# Shaping a minibinder against a bacterial sigma factor

The target was a bacterial sigma-70 family RNA polymerase sigma factor.

Target sequence: MFRKNDDRQSDEALMVLLQSGDAGAFDALYHRYSQRLLVYFLRMLGNDRDKADDFLQDLFLKVIDKGGQFRAEARFSTWIFTVAHNMCKNEYRRREVRKVIDPEADVEAVSVLDAGANPGIHEALDRQRFQSRLQQVLLTCDDNQRSAFILRFQEHLSIREISEIMDCSEGTTKSRLFYVTKKLGKALGEFNPQVNGVLHHAGK

Starting binder sequence: MKSDLKILIIIYVYFFLERNKPSILSEKEEREIARAVVKKVIEYYDDFDGDDGPFDFDELFDLAEKAAEQLLWKLKK

All structures and effects described here were predicted by computation, and none was measured experimentally.

## Helix 1 and the flanking helices

Trial 1 introduced p.Asp4Leu, p.Leu8Ala, p.Phe15Leu and p.Phe61Leu into the starting binder, the first reference, and the modelled interface deteriorated. Binder Asp4 had formed a salt bridge with target Lys182, Leu8 and Phe61 had rested on target Phe153, and Phe15 had reached target Leu134 and Phe149. The variant could not be placed reliably, and no single mutation could be blamed.

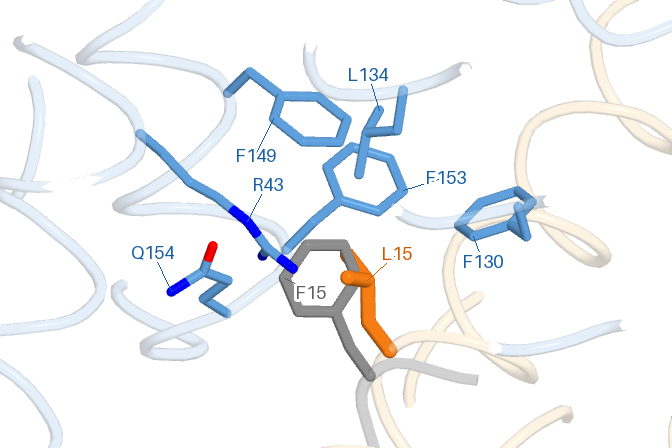
Binder p.Phe15Leu near target Leu134, Phe149 and Phe153, with the old side chain gray, the new one orange and target residues blue. Here and below, any dashes link polar atoms that lie close in one sampled model; the text goes by what most predictions agree on, which may be fewer bonds.

Trial 2 paired p.Leu8Ala with p.Glu27Lys, and the predicted effect was negative. Binder Leu8 had lain against target Phe153 and Thr181, and Glu27 against target Arg127. No dependable binding mode emerged, leaving the cause unresolved.

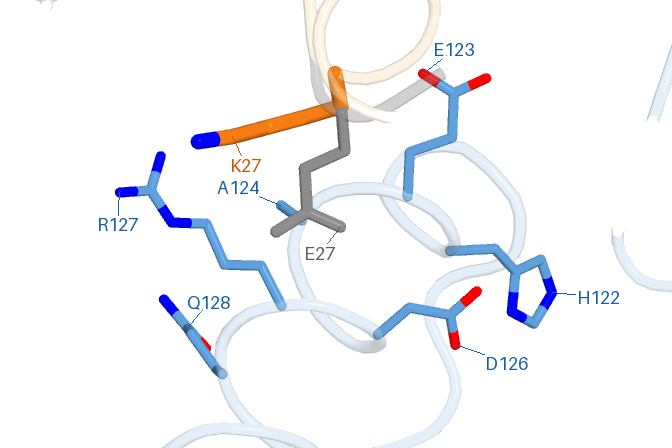
Binder p.Glu27Lys near target Asp126 and Arg127.

In trial 3, p.Tyr12Asp, p.Ser26Thr, p.Arg31Gln and p.Glu65Ser were predicted to stabilize the complex, and all four entered the reference. Binder Tyr12 had leaned on target Phe153 and His156. Aspartate kept the former contact and formed a salt bridge with target Arg152, while binder Asp58 left that arginine for a hydrogen bond to the backbone of target Ile159. Binder Gln31 gained a hydrogen bond to the backbone of target Leu125, whereas positions 26 and 65 made no lasting contact. The new polar pairings plausibly helped, although none was isolated.

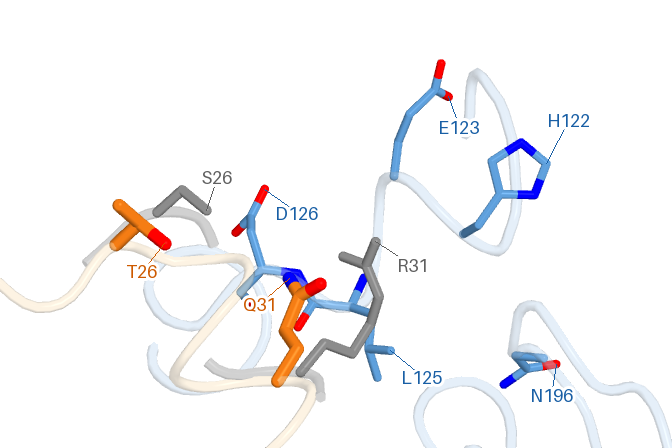
Binder p.Arg31Gln and p.Ser26Thr, with target Leu125 and Asp126.

With p.Asp4Leu and p.Ala34Ile in trial 4, the modelled interface improved, and both were kept. Binder Leu4 grazed target Lys182 and Gly185, as aspartate had, and also Thr181, while position 34 remained without a steady partner. Binder Lys21 no longer sat close to the similarly charged target Arg127. Reduced repulsion may have contributed, but the direct contacts explained little.

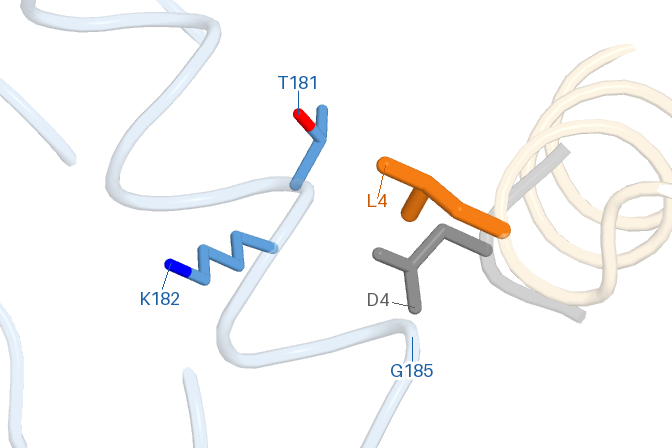
Binder p.Asp4Leu beside target Thr181, Lys182 and Gly185.

## Around target Phe130 and Phe153

Trial 5 tested p.Leu8Trp and p.Tyr14Phe, with a neutral predicted effect that left the reference in place. Binder Leu8 had contacted target Thr181, and tryptophan added target Arg152, Phe153, Leu177 and Phe178. Binder Phe14 also reached more neighbours than tyrosine had. However, the binder shifted, and its Ile7 and Ile10 lost target Leu188 and Phe130, respectively. Gains in one place apparently offset losses in another.

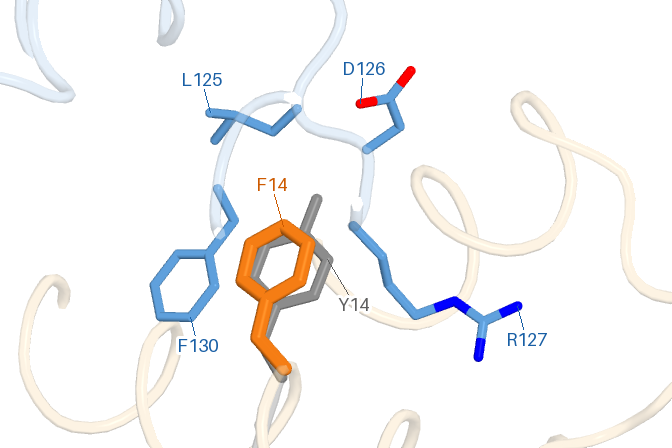
Binder p.Tyr14Phe among target Leu125, Asp126, Arg127 and Phe130.

The mutations of trial 6, p.Ser3Lys and p.Tyr14His, were predicted to destabilize the complex. Binder Tyr14 had spanned target Arg127 and Phe130, but histidine retained only the latter, and binder Lys21 again approached the arginine. Position 3 merely brushed the target with either side chain. A smaller ring and renewed repulsion could account for the loss.

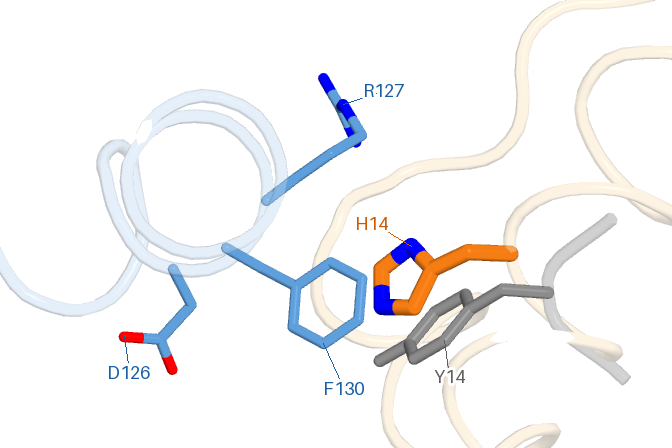
Binder p.Tyr14His beside target Asp126, Arg127 and Phe130.

Trial 7 combined p.Ser3Glu and p.Phe61Leu; the modelled interface scarcely changed, and neither was kept. Binder Glu3 gained a hydrogen bond to target Asn192. Binder Leu61 stayed on target Arg152 and exchanged His156 for Phe153, which binder Phe57 released. Packing seemed to have been redistributed without net benefit.

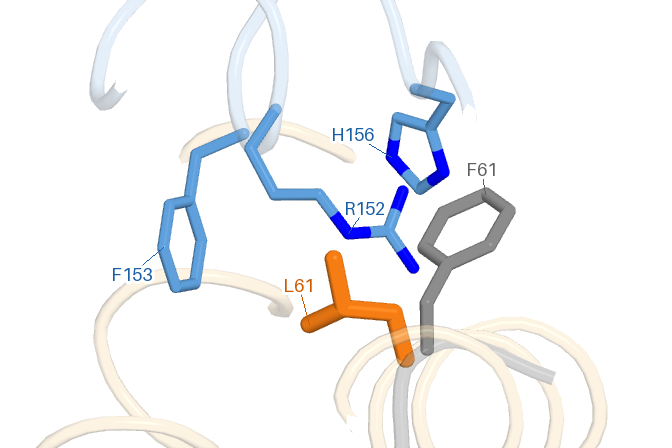
Binder p.Phe61Leu near target Arg152, Phe153 and His156.

For p.Ile11Leu and p.Phe15His in trial 8, the predicted effect was strongly negative. Binder Ile11 had nestled among target Phe130, Phe149, Phe153 and Leu184, with binder Phe15 covering the adjoining surface. The variant had no credible placement. Leucine branches differently from isoleucine and histidine is more polar than phenylalanine, so either might have fitted this hydrophobic patch poorly.

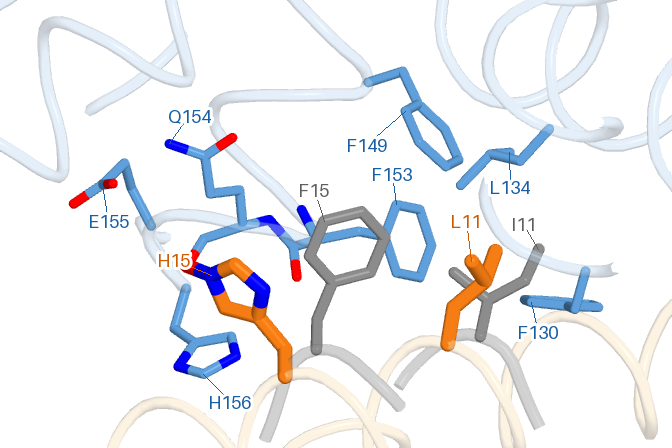
Binder p.Phe15His and p.Ile11Leu, with target Phe130, Leu134, Phe149 and Phe153.

Trial 9 brought p.Phe15Tyr, p.Phe16Trp, p.Glu27Arg and p.Val38Ile, which left predicted stability about level, so the reference stood. Binder Tyr15 preserved the contacts of phenylalanine, suggesting room for a hydroxyl group. Binder Arg27 replaced a like-charge encounter with target Asp126 by a salt bridge, Ile38 stayed on target Pro193, and Trp16 found no regular partner. The binder also shifted, and the better charge pairing brought no overall gain.

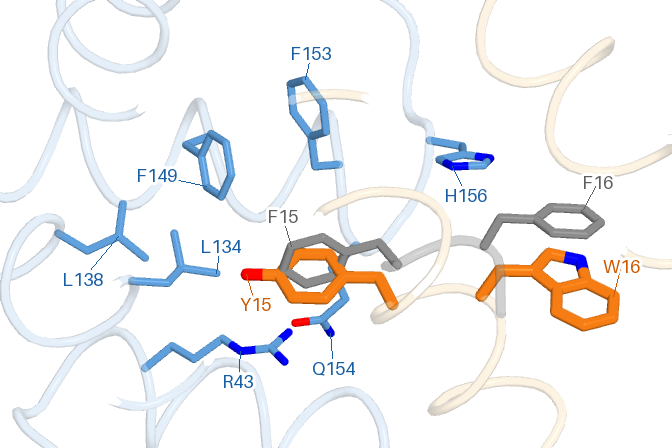
Binder p.Phe15Tyr and p.Phe16Trp, with target Phe149, Phe153 and His156.

## Helix 3 and the edges of the interface

In trial 10, p.Phe57Trp and p.Phe61Leu had a positive predicted effect and joined the reference. Binder Trp57 kept the backbone hydrogen bond to target Arg152 and the packing against target Phe153, Leu177 and Thr181, while extending to Ile159 and Phe178. Binder Leu61 retained target Arg152 and His156. The larger indole may have filled this surface better, since p.Phe61Leu had brought no gain in trial 7, but tryptophan was not tested alone.

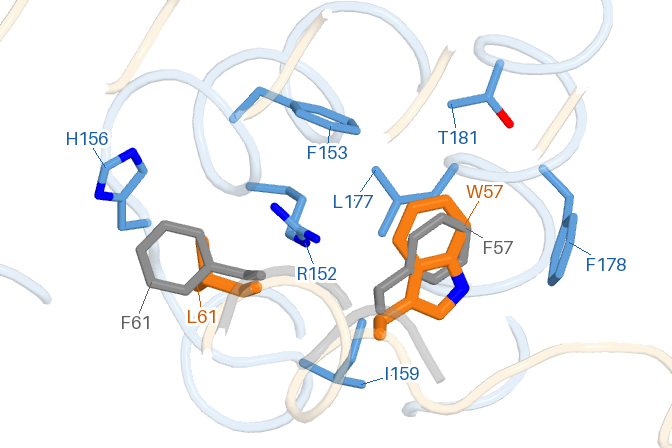
Binder p.Phe57Trp and p.Phe61Leu, with target Arg152, Phe153, Ile159 and Phe178.

Trial 11, with p.Ser3Arg and p.Pro54Asp, made no appreciable difference to the modelled interface and was not carried forward. Binder Arg3 only skimmed target Gly189 and Leu199, while Asp54 lost the proline's contact with target Phe178. These peripheral contacts appeared to matter little.

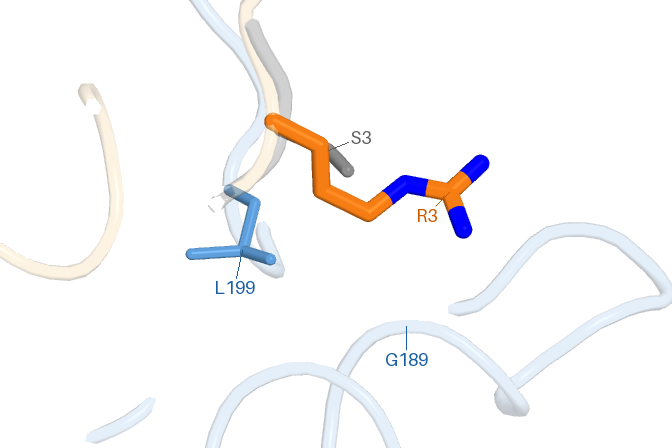
Binder p.Ser3Arg near target Gly189 and Leu199.

After p.Phe16Ile, p.Glu18Tyr, p.Glu30Trp and p.Pro54Phe in trial 12, the modelled interface deteriorated sharply. Binder Glu18 and Glu30 had formed salt bridges with target Arg43 and Arg127, respectively, while binder Pro54 had touched target Phe178 and binder Phe16 had lacked a steady contact. Neutral aromatic rings cannot replace those charge pairs, a plausible cause that remained uncertain without a trustworthy model of the complex.

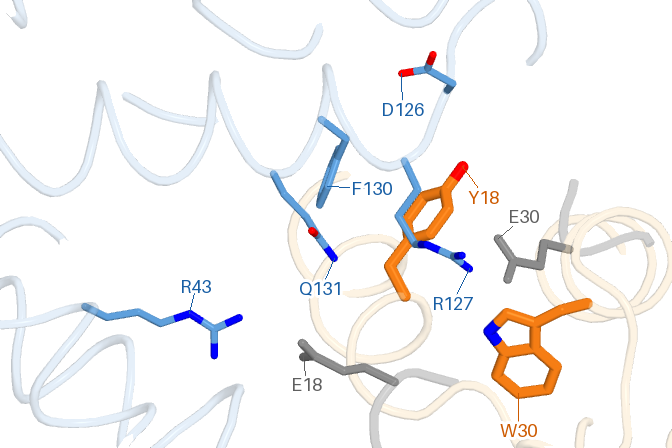
Binder p.Glu18Tyr and p.Glu30Trp, overlaid on the reference pose, near target Arg43, Arg127 and Gln131.

Trial 13 introduced p.Leu8Ala and p.Asp62Asn, which were predicted to stabilize the complex and were retained. Binder Leu8 had pressed against target Thr181, whereas alanine only brushed it and target Phe153. Position 62 had no consistent partner before or after. Elsewhere, binder Tyr14 gained a hydrogen bond to target Asp126 and packing against target Phe191, so a smaller residue 8 may have let helix 1 settle differently. The same alanine had appeared in the unfavorable trials 1 and 2, a reminder that outcomes belong to whole combinations.

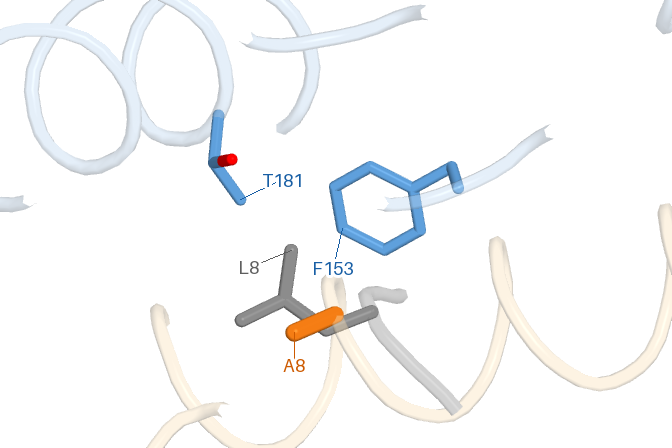
Binder p.Leu8Ala beside target Phe153 and Thr181.

## Helix 2 and neighbouring contacts

The predicted effect of p.Lys28Glu and p.Lys39Asp in trial 14 was negligible, and the reference remained. Neither position engaged the target with either charge, probably explaining the tolerance. Binder Glu18 traded its hydrogen bond to target Gln131 for a salt bridge with target Arg127.

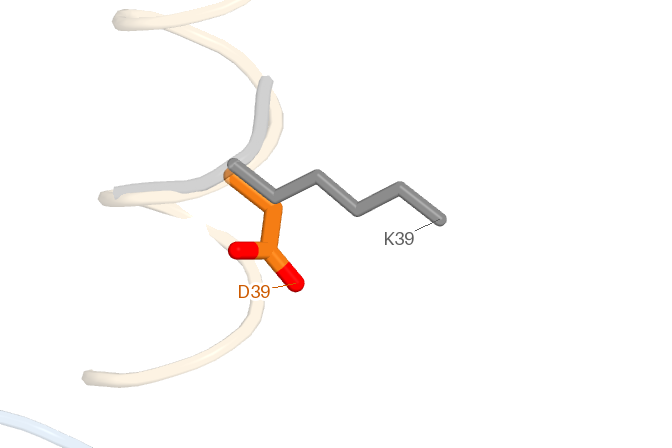
Binder p.Lys39Asp, with no target residue near enough to be drawn.

In trial 15, p.Glu30Tyr and p.Asp58Asn were predicted to destabilize the complex severely. Binder Glu30 had paired with target Arg127, and Asp58 had lain against target Ser158 while hydrogen bonding to the backbone of target Ile159. No reliable arrangement was found. As in trial 12, losing binder Glu30 was a suspect, though asparagine, a weaker hydrogen bond acceptor than aspartate, could also have contributed.

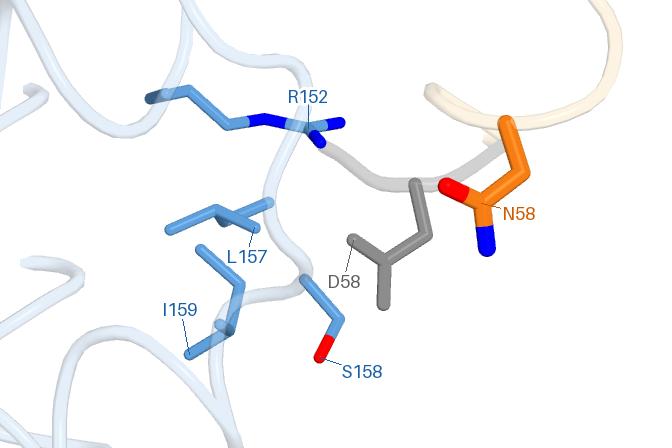
Binder p.Asp58Asn near target Arg152, Ser158 and Ile159.

Trial 16 applied p.Ile11Thr and p.Ile24Gly, and the modelled interface deteriorated greatly. Binder Ile11 had occupied the target's hydrophobic patch, while Ile24 lay in a loop without steady target contact. The variant could not be positioned with confidence. Small, polar threonine probably filled the patch poorly, and glycine may also have loosened the loop.

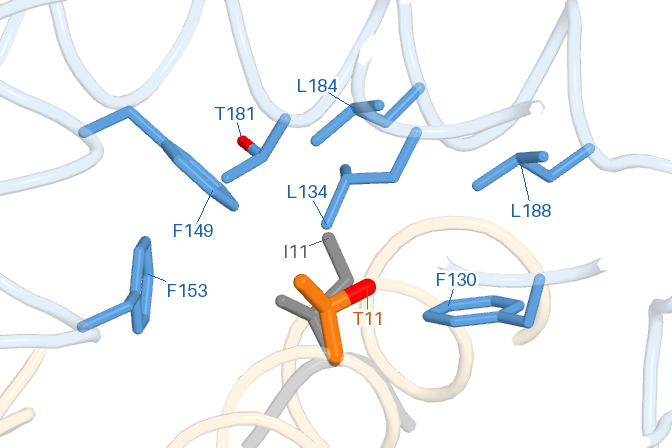
Binder p.Ile11Thr among target Phe130, Phe149, Phe153 and Leu184.

Together, p.Ile10Ala, p.Phe15Tyr, p.Glu18Arg and p.Arg35Met had a large negative predicted effect in trial 17. Binder Ile10 and Arg35 had both rested on target Pro193, and Glu18 had hydrogen bonded to target Gln131. Binder Tyr15 had been tolerated in trial 9, so lost packing or a positive charge near the target's arginines seemed likelier causes. There was no convincing pose against which to check either idea.

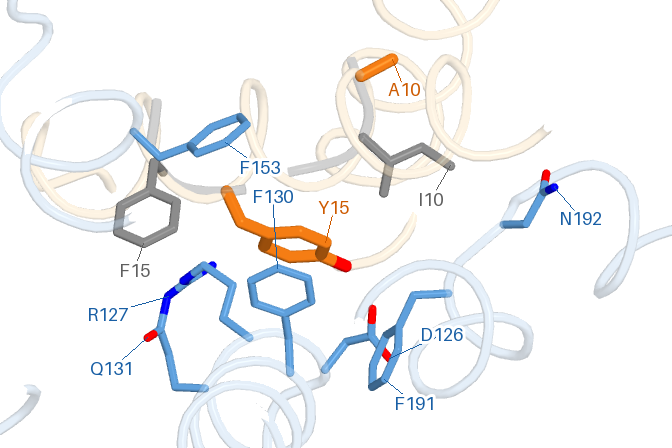
Binder p.Phe15Tyr and p.Ile10Ala, overlaid on the reference pose, with target Phe130, Phe153 and Asn192.

Trial 18 combined p.Glu27Lys and p.Pro54Asp; predicted stability was essentially unchanged, and neither was adopted. Binder Lys27 formed a salt bridge with target Asp126, where glutamate had faced a like charge, and position 54 stayed out of contact. Meanwhile, binder Tyr14 lost its hydrogen bond to that same aspartate and Ile7 lost target Leu188, possibly cancelling the benefit.

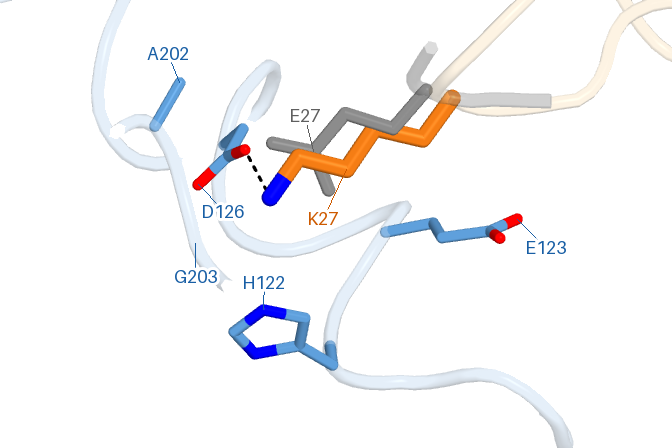
Binder p.Glu27Lys near target His122, Glu123 and Asp126.

## The interface as a whole

The best design came from trial 13, and its confidently modelled interface was far better than that of the starting binder. It carried p.Asp4Leu, p.Leu8Ala, p.Tyr12Asp, p.Ser26Thr, p.Arg31Gln, p.Ala34Ile, p.Phe57Trp, p.Phe61Leu, p.Asp62Asn and p.Glu65Ser.

Final binder sequence: MKSLLKIAIIIDVYFFLERNKPSILTEKEEQEIIRAVVKKVIEYYDDFDGDDGPFDWDELLNLASKAAEQLLWKLKK

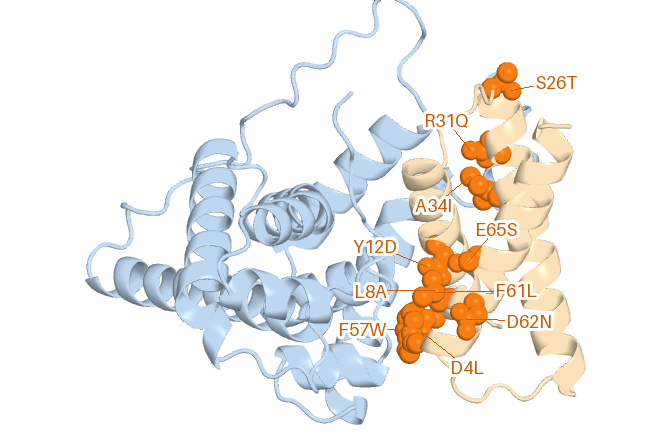
The final complex, with the target pale blue, the binder pale orange and side chains that differ from the start as orange spheres.

The predictions favored a hydrophobic centre on binder helix 1: isoleucine at 11 and phenylalanine or tyrosine at 15 against target Phe149 and Phe153, with a six-membered aromatic ring at 14 against target Phe130. Binder Trp57 extended this surface toward target Leu177, aliphatic residues at 4, 7, 10, 34 and 61 lined its edges, and alanine sufficed at 8 in this setting.

Around that centre, the favored design placed acidic side chains: Asp12 facing target Arg152, Glu18 facing target Gln131, Glu30 facing target Arg127, and Asp58 at the backbone of target Ile159. Combinations that added bulk at binder position 8 or a salt bridge at 27 offered no predicted gain. Those to avoid, according to the predictions, replaced binder Ile11, put histidine at 14 or 15, or removed the acids at 18, 30 or 58.